# Fitting a three-helix minibinder to a COQ10 START domain

The target is the coenzyme Q-binding protein COQ10 START domain-containing protein from Caulobacterales.

Target sequence: MQRAVEHRIGVQAPAEVIWEVVSDFEGWTHWNPLYRRAEGVMKVGSTLVLEQHLPGQAPMVIQPVVQDWVPYEQLHWRSNRLGGFVTAIRYLEIEAMGPANATFSNGELFMGMLLRFVSRDERRRLKAAFTQMGEAVRDRAEAVWSERSSNPT

Starting binder, the first parent sequence: SLAEAYASLFDAIFAKLIRQGMSEEELEDLMEAAREALLERFEERFPDGPTPEEKEEFLKEQIELFLKARGLVREEFAPYWEAIDEARRQ

The structures and binding effects described here all come from computation, not from measurement.

## Around target Met113 and Phe85

The first variant changed tyrosine 6 to tryptophan, on the binder's first helix. It scored below the parent sequence, a plain loss, and was not kept. Tyr6 had rested against the target's Met113, and Trp6 still did, while binder Lys55 also reached Met113. The contacts therefore don't account for the drop; the larger ring may simply have fitted less well.

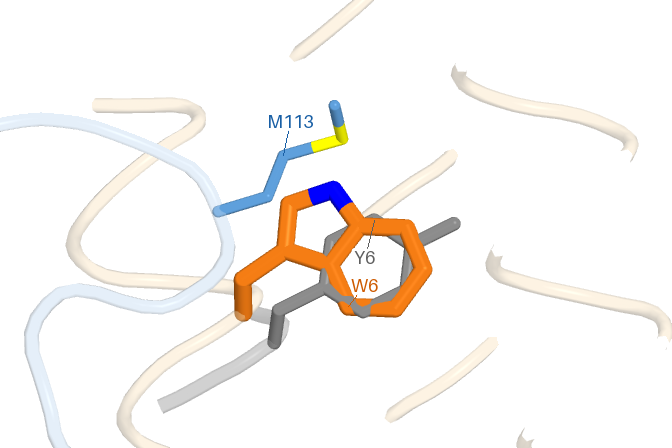
Close-up of tyrosine 6 to tryptophan beside target Met113, with the old side chain in gray, the new one in orange and target residues in blue. The close-ups each come from a single predicted structure, whose polar contacts are dashed; only those that persist from model to model count as bonds in the text.

On helix 2, the next variant changed phenylalanine 42 to isoleucine. It was predicted to be harmless, scoring level with the parent sequence, which stayed in place. Phe42 had lain against target Phe85; Ile42 kept that contact and added Gly83, while binder Leu38 and Leu59 let go of Phe85. Both side chains are greasy, which probably explains why the exchange cost little.

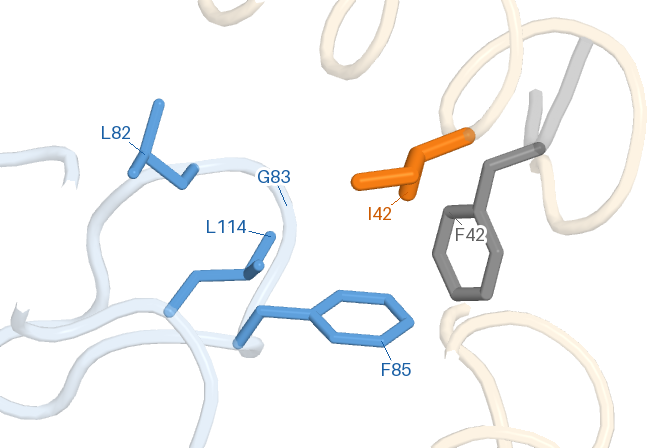
Close-up of phenylalanine 42 to isoleucine, with target Leu82, Gly83, Phe85 and Leu114.

## Beside the start of the target chain

Alanine 7, on helix 1, was then changed to glutamate. This variant was predicted to leave binding about as it was, so the parent sequence did not move. Ala7 had touched the target's Met1; Glu7 gave that up for a salt bridge with the target's Arg3. The opposite charges suit each other, but the new pairing probably did little more than make up for the contact it replaced.

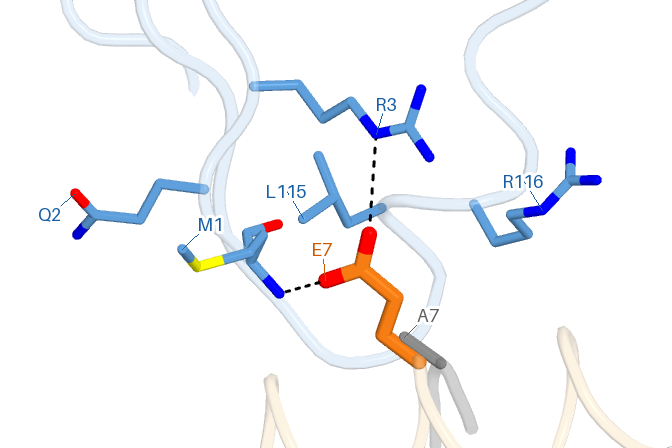
Close-up of alanine 7 to glutamate, with target Met1, Gln2, Arg3, Leu115 and Arg116.

The same alanine 7 was also changed to lysine. Again the predicted effect was neutral, and the parent sequence was retained. Lys7 lost Met1 and made only marginal contact with the target's Leu115 and Arg116. A positive charge has little to gain beside an arginine, so the absence of a benefit is unsurprising, though the model showed no penalty either.

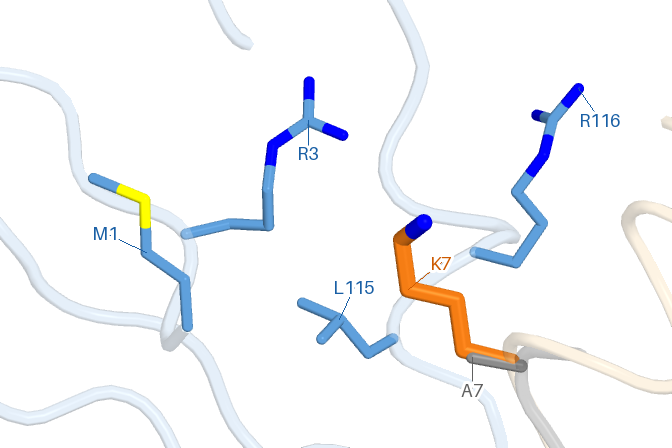
Close-up of alanine 7 to lysine, with target Met1, Arg3, Leu115 and Arg116.

## Target Met113 and Arg116

Tyrosine 6 came up again, this time changed to phenylalanine. The variant scored about the same as the parent sequence and was not carried forward. Phe6 held the contact with target Met113 that Tyr6 had made, and binder Glu4 gained a salt bridge with the target's Arg3. The two rings differ only by a hydroxyl, which seems to have contributed little here.

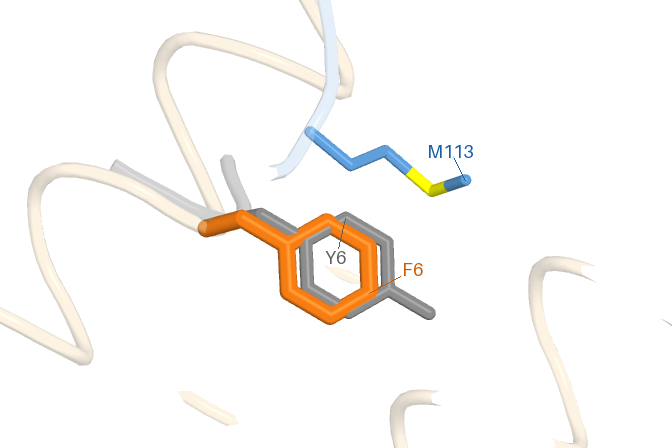
Close-up of tyrosine 6 to phenylalanine beside target Met113.

On helix 3, glutamate 56 was changed to phenylalanine. The change was predicted to be harmless but brought no gain, and the parent sequence stood. Glu56 had touched target Met113, whereas Phe56 found no lasting partner on the target; nearby, binder Phe58 moved against target Phe85. The original contact was probably worth little, and a large greasy ring did not improve on it.

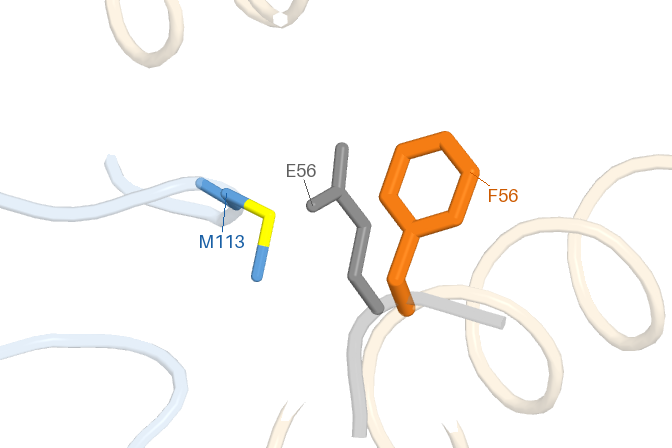
Close-up of glutamate 56 to phenylalanine, with target Met113.

Back on helix 1, aspartate 11 was changed to arginine. This was predicted to weaken binding severely, and the parent sequence was kept. Asp11 had formed a salt bridge with the target's Arg116; for Arg11 the model gave no reliable placement. The likeliest reason is charge: the change swapped an attractive pair for two positive side chains facing the same spot.

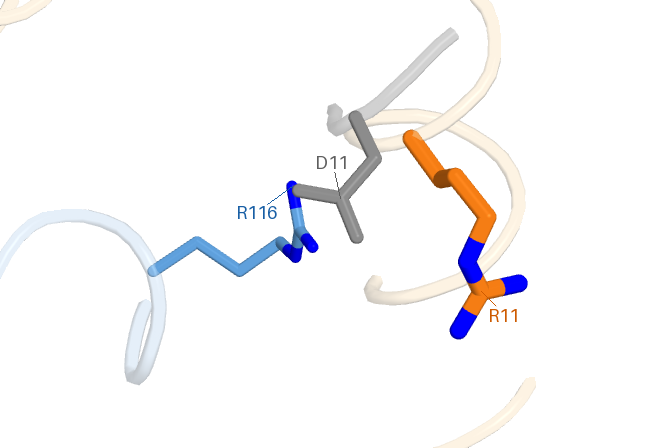
Close-up of aspartate 11 to arginine, with target Arg116.

A double variant joined tyrosine 6 to tryptophan with glutamate 28 to aspartate, the latter on helix 2. It was predicted to impair binding plainly, and neither change was kept. Tyr6 had touched target Met113, and Glu28 had hydrogen-bonded to the backbone of target Arg120, but neither new side chain could be placed dependably. Tryptophan 6 had already scored below the parent sequence alone, so this result said little about aspartate 28.

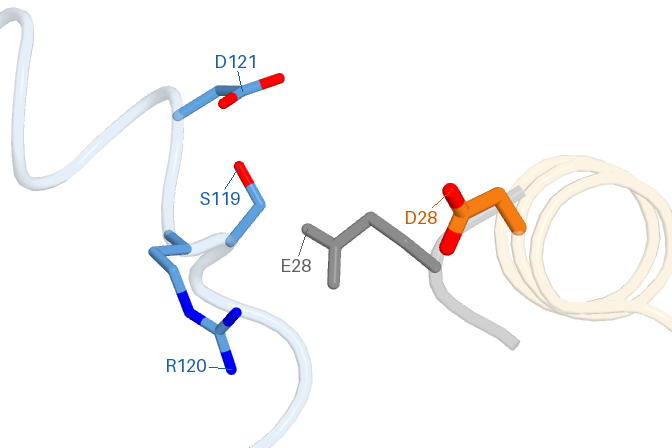
Close-up of glutamate 28 to aspartate in the double variant, with target Ser119, Arg120 and Asp121.

## Helix 2 facing target Arg120 and Glu122

The next variant paired alanine 7 to valine with methionine 31 to isoleucine. It was predicted to strengthen binding by a large margin, and with both changes it became the parent sequence. Val7 exchanged Met1 for the target's Leu115 and Arg116, while Ile31 held on to target Phe117 as Met31 had. Valine offers more greasy surface than alanine, which may have helped, but the two changes were never tested apart, so neither can claim the gain.

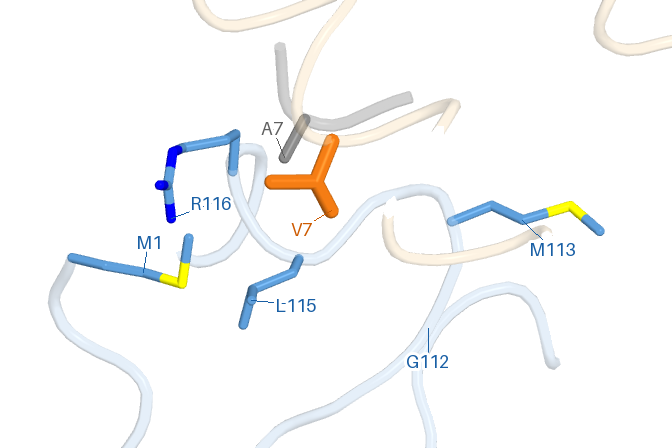
Close-up of alanine 7 to valine, with target Met1, Gly112, Met113, Leu115 and Arg116.

On this new parent sequence, glutamate 28 to aspartate was combined with arginine 35 to glutamate. The pair was predicted to destabilize the complex badly, and both changes were dropped. Asp28 still hydrogen-bonded to the backbone of target Arg120, though it sat near the like-charged Asp121. Arg35 had contacted target Phe117 and formed a salt bridge with target Glu122; Glu35 touched only target Leu82. Putting a negative charge near Glu122 is a plausible cause, but the pair alone could not settle it.

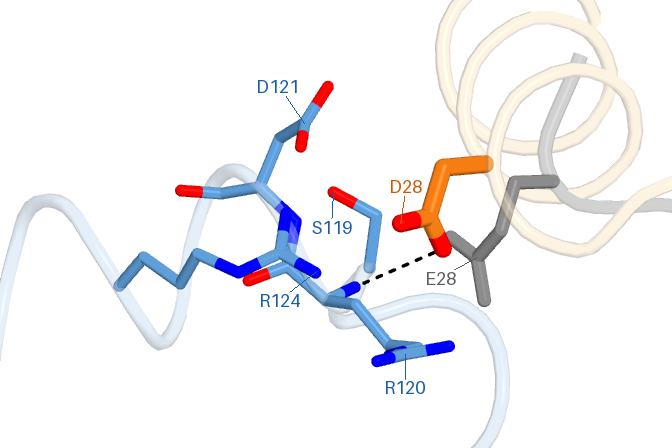
Close-up of glutamate 28 to aspartate in the pair with arginine 35 to glutamate, with target Ser119, Arg120, Asp121 and Arg124.

Glutamate 28 to aspartate was then tried by itself. It was predicted to improve binding plainly, and this variant became the parent sequence. Asp28 gave up the hydrogen bond to the Arg120 backbone but formed a salt bridge with that residue's side chain, which may outweigh the nearby negative charge of target Asp121. The result also shifted suspicion for the previous loss onto glutamate 35, or onto its combination with aspartate 28.

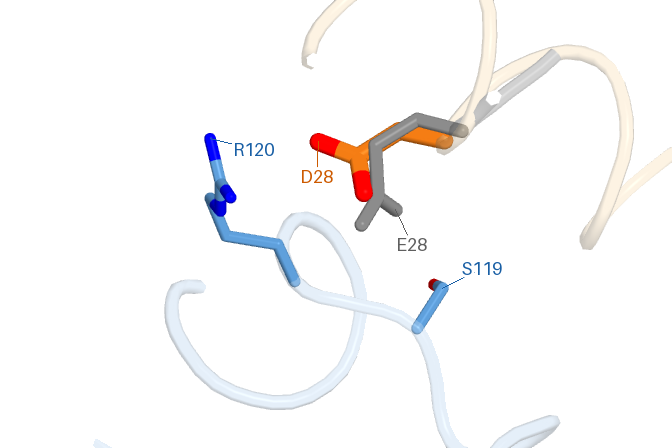
Close-up of glutamate 28 to aspartate as a single change, with target Ser119 and Arg120.

## The surface around target Phe117

Phenylalanine 14, on helix 1, was changed to tyrosine. The variant scored far below the parent sequence and was set aside. Phe14 had lain against the target's Arg116 and Phe117; Tyr14 lost Phe117, although it gained a hydrogen bond to the backbone of Arg116. The added hydroxyl probably sits poorly at a greasy contact, and the new hydrogen bond did not make up for it.

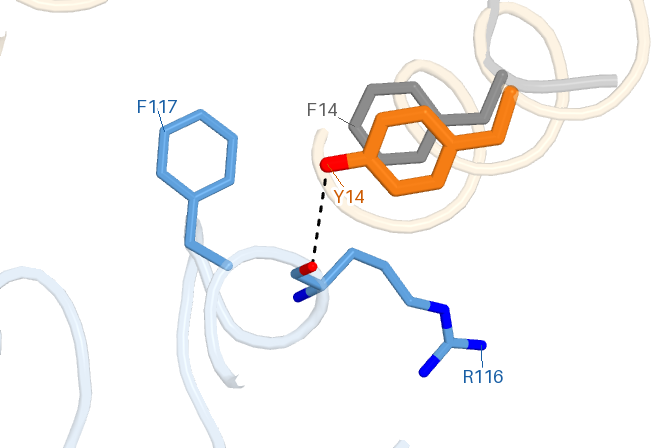
Close-up of phenylalanine 14 to tyrosine, with target Arg116 and Phe117.

Another double variant, on helix 2, changed isoleucine 31 back to methionine and leucine 39 to tyrosine. It was predicted to be strongly harmful, so the parent sequence held. Ile31 had touched target Phe117 and Leu39 target Leu82; neither replacement was placed with any certainty. Methionine had served at position 31 in the starting binder, so the bulkier, more polar Tyr39 is the likelier culprit, but the two were not separated.

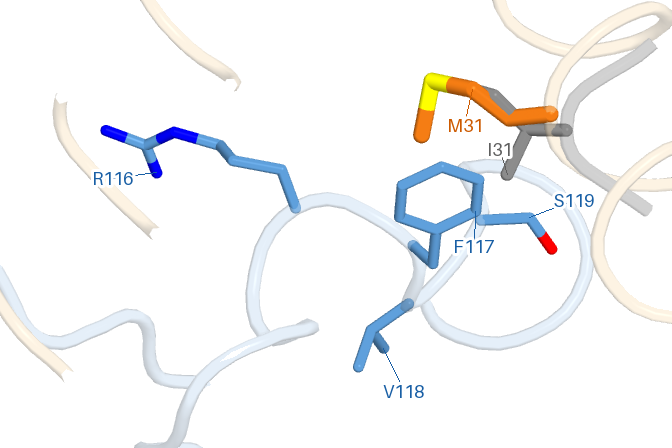
Close-up of isoleucine 31 to methionine, with target Arg116, Phe117, Val118 and Ser119.

On helix 1, phenylalanine 10 was changed to arginine. This was predicted to weaken binding greatly, and the change was discarded. Phe10 had rested against target Leu114 and Phe117, and Arg10 had no dependable position in the model. A charged side chain probably makes a poor substitute for an aromatic ring against two greasy residues.

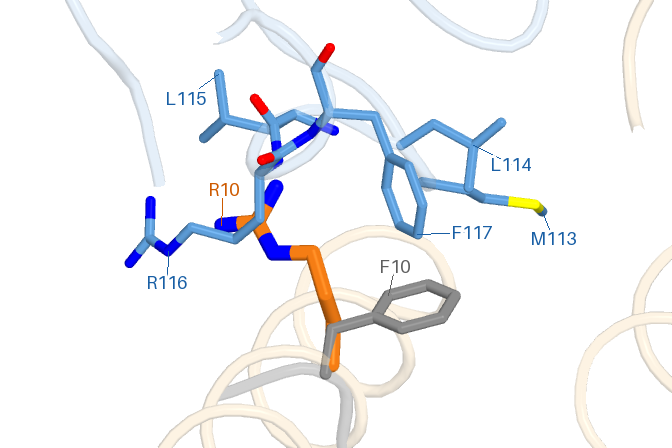
Close-up of phenylalanine 10 to arginine, laid onto the earlier design's pose, with target Met113, Leu114, Leu115, Arg116 and Phe117.

Arginine 35 was next changed to glycine. The variant scored plainly above the parent sequence and took its place. Contacts alone would not have suggested this: Arg35 had touched target Leu82 and Phe117 and paired with Glu122, while Gly35 made only fleeting contact. Meanwhile, binder Asp28 exchanged its salt bridge with Arg120 for hydrogen bonds to the backbones of Arg120 and Asp121. Removing the long side chain may have given the interface room to settle, but that remains a guess.

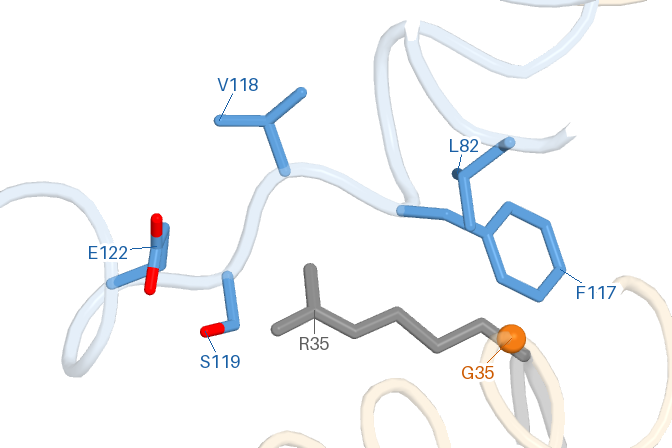
Close-up of arginine 35 to glycine, with target Leu82, Phe117, Val118, Ser119 and Glu122.

The following variant joined phenylalanine 10 to leucine with isoleucine 31 to aspartate. It was predicted to impair binding heavily, and the parent sequence remained. Phe10 had covered target Leu114, Arg116 and Phe117, and Ile31 had also met Phe117; neither new side chain was reliably placed. A charged aspartate facing Phe117 is a likely problem, but the share due to leucine 10 is unknown.

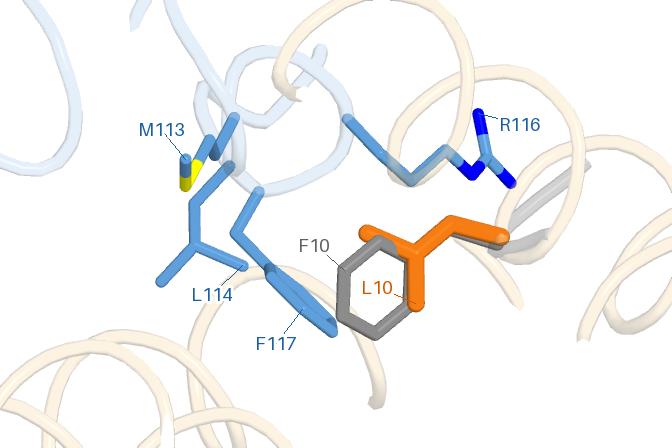
Close-up of phenylalanine 10 to leucine, with target Met113, Leu114, Arg116 and Phe117.

## What this target wants from a binder

The overall best was the glycine 35 variant, which carries valine 7, aspartate 28, isoleucine 31 and glycine 35 and was predicted to bind far better than the starting binder.

Final binder sequence: SLAEAYVSLFDAIFAKLIRQGMSEEELDDLIEAAGEALLERFEERFPDGPTPEEKEEFLKEQIELFLKARGLVREEFAPYWEAIDEARRQ

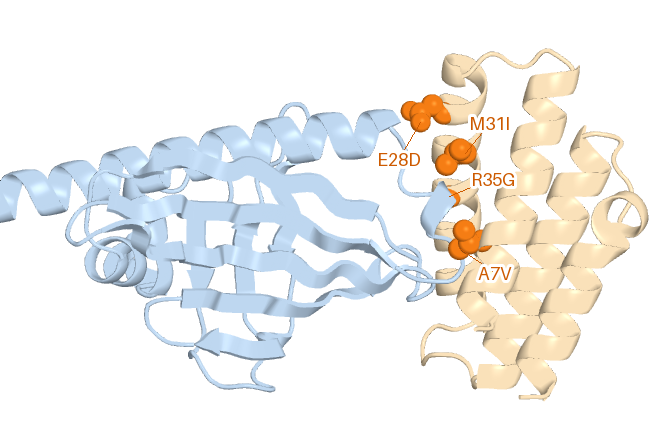
The whole final complex, with the target in pale blue, the binder in pale orange and the side chains that differ from the start as orange spheres.

The predictions favor a greasy helix 1 face against target Leu114 and Phe117. Phenylalanine was best at positions 10 and 14: arginine at 10 and tyrosine at 14 were each strongly harmful, while leucine at 10 was tested only alongside another change. Position 6 accepts tyrosine or phenylalanine against Met113, but not the larger tryptophan.

Charge matters just as much. An acid at position 11 suits target Arg116, and arginine there should be avoided. Aspartate at 28 is favored near Arg120 despite Asp121 close by. At 35, glycine did better than arginine, and glutamate, seen only in a pair, looks risky near Glu122.

Other lessons are looser. Position 7 tolerates glutamate or lysine, and valine there came with a large gain shared with isoleucine 31. That isoleucine suits Phe117, where aspartate looks unwise, and leucine 39 is best left alone; both warnings rest on paired changes. Positions 42 and 56 appear forgiving, so they offer less to gain.